The surface this binder covers is a patch of strands and loops, where aromatic side chains sit among small and charged ones. It belongs to immunity protein 50 of a polymorphic toxin system from Roseateles, or possibly one domain of that protein. The 83-residue minibinder meets it with two helices and the loop between them. Every structure and outcome here is computed, and none is measured.

Target sequence: MPVIHFGTSSEYVKISLPPSFSTEAWLQVDVEIAVCGFQGRIEPWVEPTDFEAFTKQLRALYDSLQGEATLCPREGQFTIKLVCTPGGHIEVTGEAWSKATYENKLEYVLQLDQSFLAAPLRDLEGLRAAAGNSVG

Starting binder: MSEKEEEAEYYFERVKNKLEEFAEALERGDVKEPDKVMDDLEVFIEIAEKFYEVYGDERFEELVEEYEELLEELKEEYEEEEN

Co-folded model of the target and the binder:
């Protein structure tokens, strides 16, 4: 089961994908967020093209230490944005709603640096390769 | 049941439940964010359309027909309340 982990072992945004790549349109993923004082888990819906765009933006951000990468699915239950700031610092922000009726919202922030992005970027890039190879 | 048919059943149950949840909340009229819930209802109708294309399961098309009609009714009801 692919897992995309932004952060440390104790403070993170963790996205777990289903093991199947046969779905063409939408995926239901598991998102777990642990930040100081708060923890939550939701199952938002995302499109594969959202992941593709996010991965390209994150690669560009990682390589240039400039700009931002955003995953903002149309469903709206979960968002994540990474912004590179001076000194190679990475600010990760976003929103997570615990109910489909938008009753409870966690606005979260993590402060990372470039070294924390290598593994999740590699894992995201591996999803594209695995999806292309797992057909049939 | 084939793997594709199992996937169709898995997603049918989840999409149906989401559509029911959105519609029931909007019909009760006690949602805090009715515009967002309405937008998500529309998104999940589109998801059902796509799953019909992918899986060929007519139950997805039945959801689309049912909830497109309900969506129009709900949008009119909520627009009257705003005015």

Mutations always refer to the binder. Each mutant is built on the current lead, initially the starting design, and compared with it.

## Positions 10 and 33

Q: Binder Y10, in helix 1, grazes target Q28, and E33, in the loop, rests against target Y102. What do Y to R at position 10 and E to D at position 33 do to the predicted strength of the complex?

A: Nothing notable, so the lead stands. Neither new residue keeps a steady contact, while binder E21 gains a hydrogen bond to the backbone of target A100. The original contacts may be minor, or their loss offset.

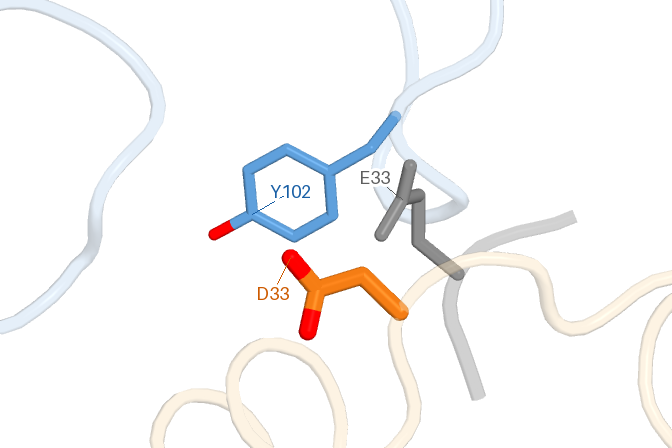
E to D at position 33 beside target Y102, with the old side chain gray, the new one orange and target residues blue. The close-ups each come from a single predicted structure, whose polar contacts are dashed; the discussion ignores those that don't recur across predictions.

## Position 40

Q: Binder D40, in helix 2, touches target E75 and Y102 and hydrogen-bonds to the latter. Is predicted binding preserved, improved or reduced following D to S at position 40?

A: Preserved, and the lead is unchanged. Serine leaves target E75 but keeps the bond to Y102, suggesting that a small hydroxyl can stand in for the acid.

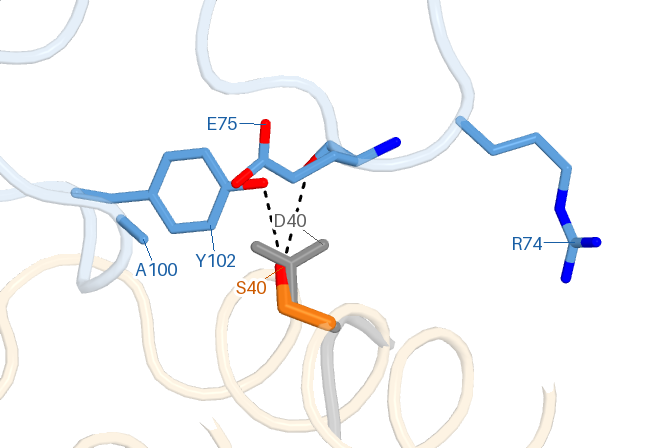
D to S at position 40, with target R74, E75, A100 and Y102.

## Position 11

Q: Binder Y11, in helix 1, lies against target W45. Assuming Y to A at position 11 were built, would it be expected to beat the current lead?

A: Probably not; it would fall short and is dropped. Its placement on the target is uncertain, so new contacts cannot be read. A methyl group presumably cannot replace a ring against tryptophan's broad face.

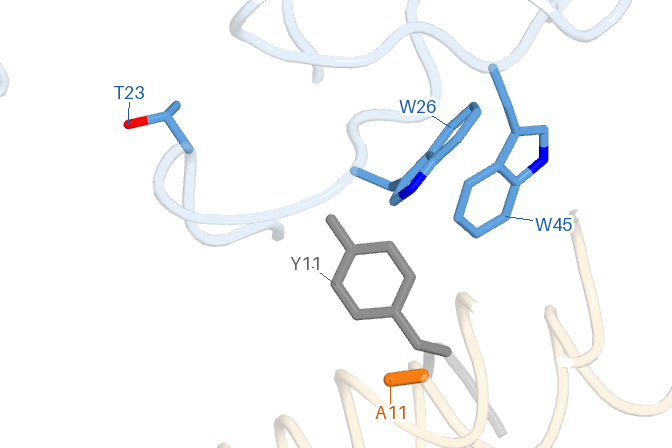
Y to A at position 11, with target T23, W26 and W45.

## Positions 7 and 43

Q: Binder E7, in helix 1, hydrogen-bonds to target S20, and V43, in helix 2, touches target W26 and R74. What do E to M at position 7 and V to I at position 43 do to the complex's modelled strength?

A: They strengthen it, and this mutant becomes the current lead. Methionine leans on target S20 without the bond, and isoleucine keeps both of valine's partners. Extra nonpolar surface may improve the fit, though neither mutation can take the credit alone.

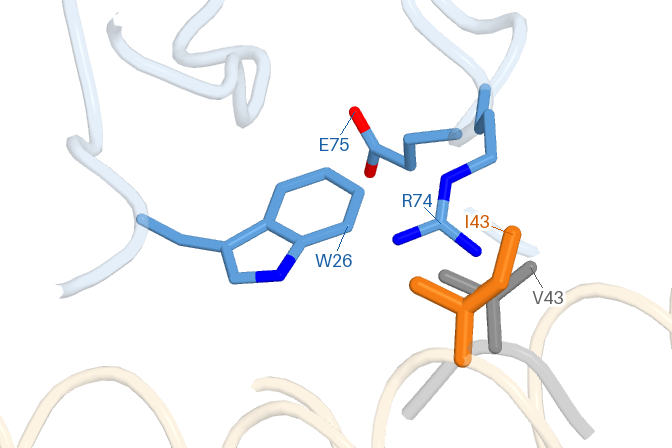
V to I at position 43, with target W26, R74 and E75.

## Positions 14 and 28

Q: In helix 1, binder R14 touches target W45 and hydrogen-bonds to Q28, while binder R28 forms a salt bridge with target E103. How does computed binding respond to R to H at position 14 and R to S at position 28?

A: It is reduced, so the lead stays. Histidine touches both partners without the hydrogen bond, and serine has no lasting contact. Either lost polar interaction could be responsible.

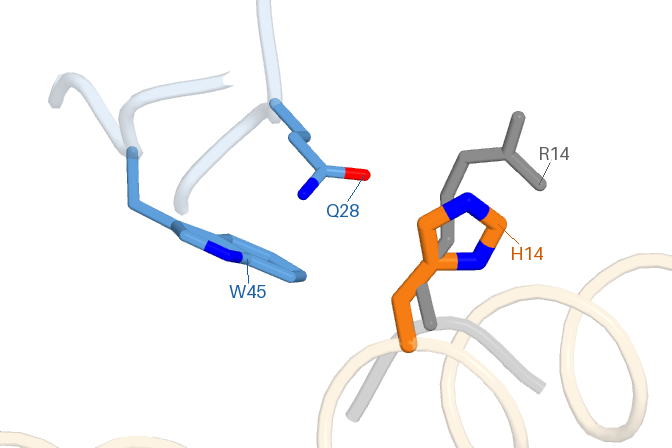
R to H at position 14, with target Q28 and W45.

## Positions 11 and 44

Q: Binder Y11 and F44 meet target W45 from different helices, and F44 also reaches target E75. Would Y to R at position 11 with F to L at position 44 be predicted to outdo the current lead?

A: Probably not; it would fall far short and is discarded. No reliable binding arrangement emerges. Removing two rings from around target W45 plausibly undermines the interface, although their shares cannot be separated.

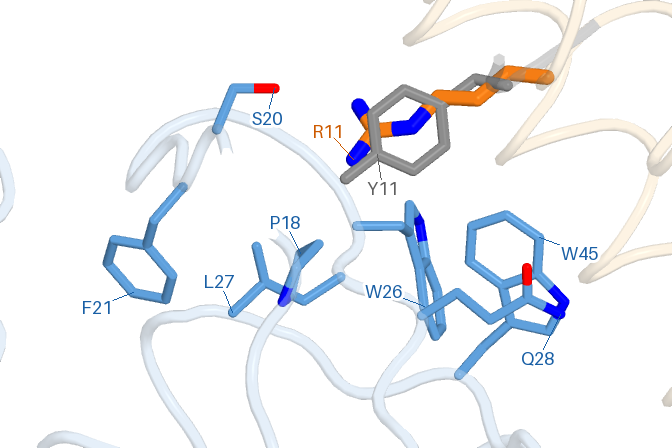
Y to R at position 11, with target residues including W26, L27, Q28 and W45.

## Position 18

Q: Binder K18, in helix 1, makes a salt bridge with target E75 and touches target A100. What does K to A at position 18 do to the predicted strength of the complex?

A: It strengthens it, giving a new lead. Alanine makes no steady contact, but binder R14 now pairs with target E43, and binder M7 and F22 reach target F21 and T101, respectively. Perhaps removing a long, flexible side chain lets the helix settle better. A salt bridge need not repay the cost of stripping water from its charges.

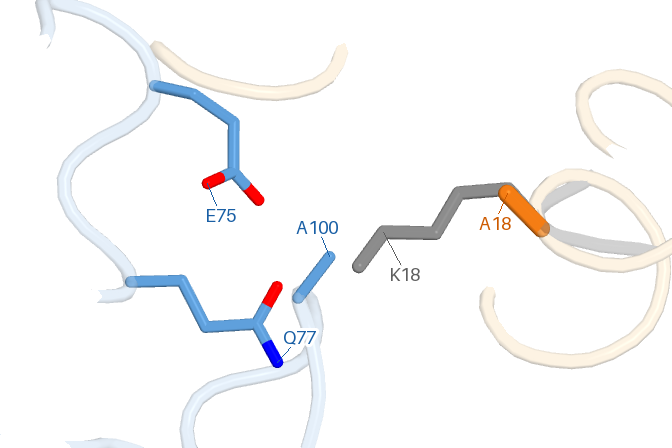
K to A at position 18, with target E75, Q77 and A100.

## Positions 3 and 44

Q: Binder E3, early in helix 1, hydrogen-bonds to target S20, and F44 lies against target W45 and A100. Is modelled binding preserved, improved or reduced after E to T at position 3 and F to E at position 44?

A: Greatly reduced, and neither mutation is kept. Threonine loses hold of the target, while glutamate hydrogen-bonds to target W45. That bond may be poor compensation for a lost ring and a charge placed near target E75, but position 3 could contribute too.

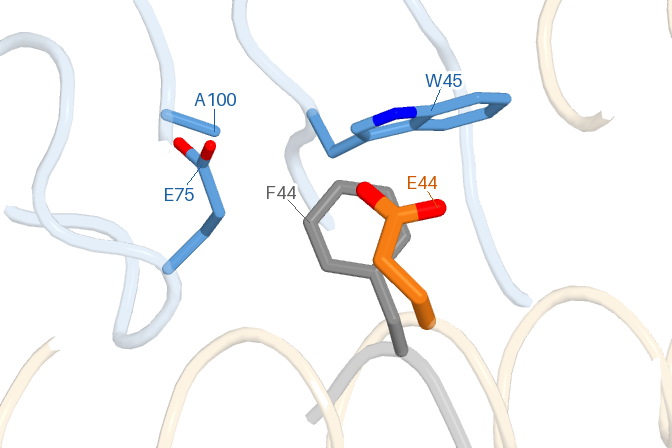
F to E at position 44, with target W45, E75 and A100.

## Position 3

Q: The lead still has the hydrogen bond from binder E3 to target S20. If E to L at position 3 were built, would we expect it to bind better?

A: Probably not; they would be even, so E3 stays. Leucine only brushes target S20. The bond seems dispensable, which points toward position 44 as the previous mutant's main problem.

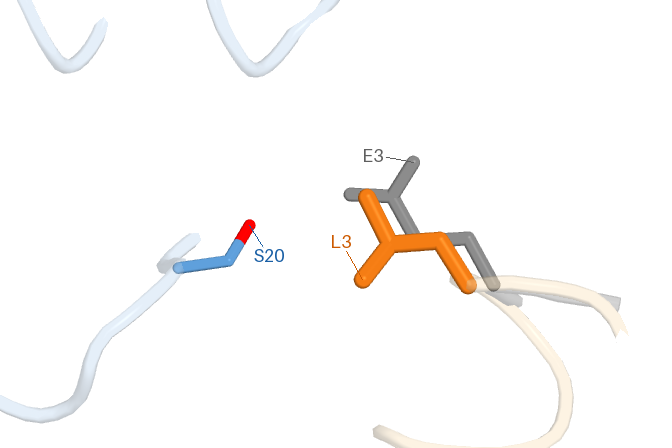
E to L at position 3, with target S20.

## Positions 14 and 43

Q: Binder R14 touches target W45, hydrogen-bonds to Q28 and pairs with E43. Binder I43 contacts target W26, R74 and E75. What do R to K at position 14 and I to T at position 43 do to the complex's computed strength?

A: They weaken it, and the lead holds. Lysine retains only target W45, and threonine only target W26. The smaller, more polar threonine may fill its site poorly, though the lysine's lost contacts could also matter.

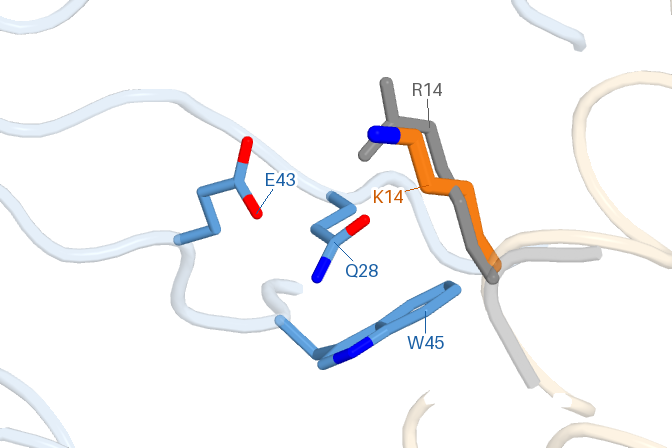
R to K at position 14, with target Q28, E43 and W45.

## Positions 40 and 50

Q: Binder D40 bonds to target Y102 but sits near the like charge of target E75. Further along helix 2, K50 touches target E24 and A25. Does predicted binding hold, rise or fall with D to Q at position 40 and K to F at position 50?

A: It falls sharply, so both are dropped. Glutamine hydrogen-bonds to target Y102 and the backbone of E75, and phenylalanine meets target A25 and W26. These reasonable contacts do not explain the loss. Added bulk may shift the binder, since helix 1 loses contacts, including its salt bridge to target E103.

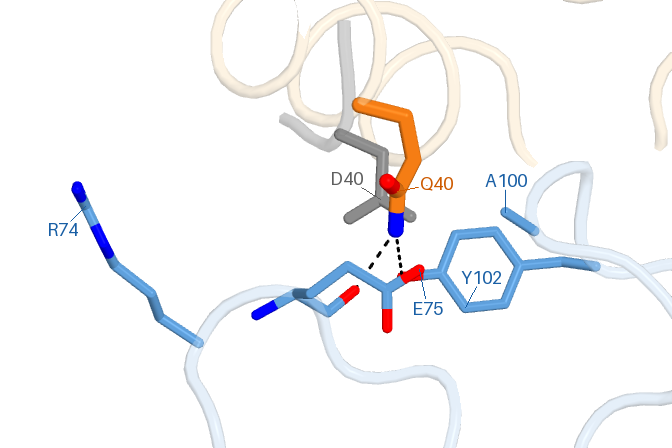
D to Q at position 40, with target R74, E75, A100 and Y102.

## Position 7

Q: Binder M7 lies along target S20, F21 and S22. Would a mutant with M to L at position 7 be expected to surpass the current lead?

A: Probably not; they would be about level, and methionine remains. Leucine keeps only target S20, while binder Y11 picks up target L27. Either nonpolar side chain appears to serve.

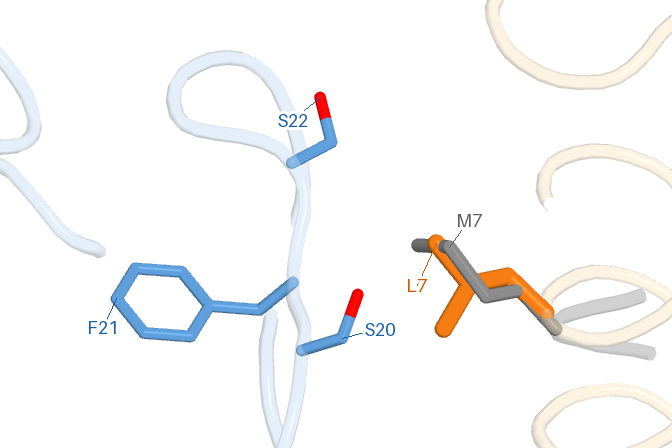
M to L at position 7, with target S20, F21 and S22.

## Positions 14 and 22

Q: Binder R14 engages target Q28, E43 and W45, and F22, also in helix 1, touches target A100 and T101. What do R to P at position 14 and F to I at position 22 do to the modelled strength of the complex?

A: They strengthen it, and this becomes the current lead. Proline keeps only target W45, and isoleucine only target A100, but binder Y11 gains a hydrogen bond to the backbone of target Q28. Proline usually strains a helix, so this is surprising. A subtle repositioning might help, but neither mutation is tested alone.

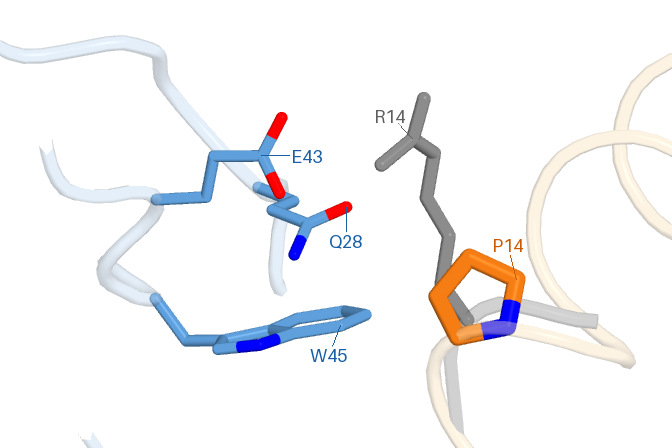
R to P at position 14, with target Q28, E43 and W45.

## Positions 47 and 54

Q: In helix 2, binder I47 touches target W26 and W45, and V54 touches target E24. Is computed binding preserved, improved or reduced following I to Y at position 47 and V to Y at position 54?

A: Reduced by a wide margin, leaving the lead in place. Binder Y47 keeps only target W45, Y54 finds no steady partner, and I43 loses target W26. The larger rings may pry the helix away.

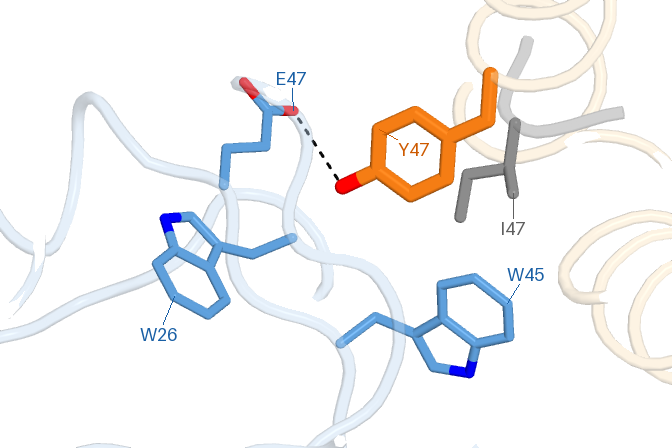
I to Y at position 47, with target W26, W45 and E47.

## Position 44

Q: Binder F44 sits against target W45 and E75. Assuming F to R at position 44 were built, would it be predicted to beat the current lead?

A: Probably not; it would trail far behind, so F44 stays. Arginine forms a salt bridge with target E75 but abandons W45, and binder Y11 loses its backbone bond. This single mutation suggests that covering the tryptophan matters more than matching the nearby charge.

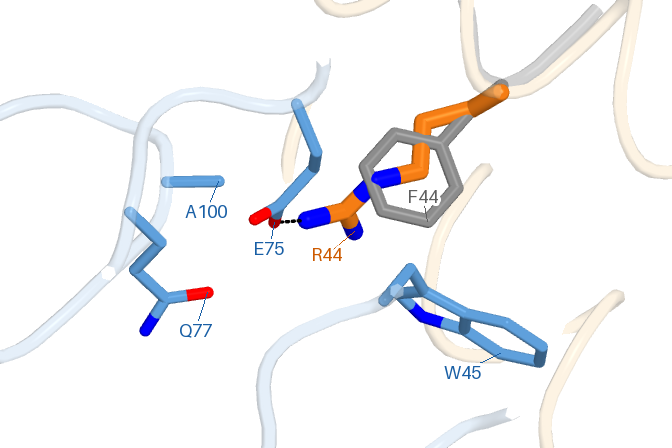
F to R at position 44, with target W45, E75, Q77 and A100.

## Positions 40 and 47

Q: Binder D40 touches target E75 and bonds to Y102, while I47 spans target W26 and W45. What do D to A at position 40 and I to Y at position 47 do to the complex's predicted strength?

A: They weaken it greatly, and neither is kept. Alanine touches target Y102 without a hydrogen bond, and binder E33 and V37 lose that residue. Binder Y47 reaches both tryptophans, yet both mutants carrying it fare badly. Crowding is a plausible cause, though the missing bond may contribute.

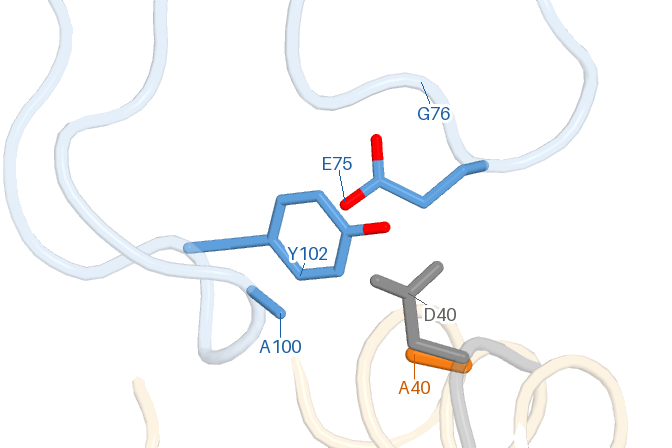
D to A at position 40, with target E75, G76, A100 and Y102.

## What the target asks for

The best design carries E to M at position 7, R to P at position 14, K to A at position 18, F to I at position 22 and V to I at position 43. It is predicted to bind far better than the start, with a confidently modelled interface.

Final binder: MSEKEEMAEYYFEPVKNALEEIAEALERGDVKEPDKVMDDLEIFIEIAEKFYEVYGDERFEELVEEYEELLEELKEEYEEEEN

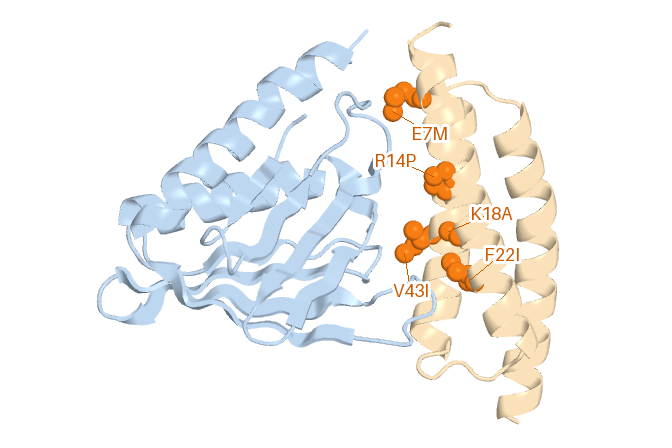
The whole final complex, with the target pale blue, the binder pale orange and side chains that differ from the start as orange spheres.

The predictions favor nonpolar cover for target W45 and W26. Binder positions 11 and 44 have the clearest case for aromatic rings, supported by isoleucines at 43 and 47 and by F51, which is untested. Beside target Y102, they favor a short hydrogen-bonding side chain at binder position 40, either aspartate or serine. Position 7 accepts methionine or leucine, and alanine beats lysine at 18. Proline at 14 and isoleucine at 22 are supported only as a pair.

The predictions argue against shrinking binder Y11 or putting a charge at position 44, even to gain a salt bridge. Less certainly, since these mutations come in pairs, they discourage a polar residue at 43 and added bulk at 40, 47, 50 or 54.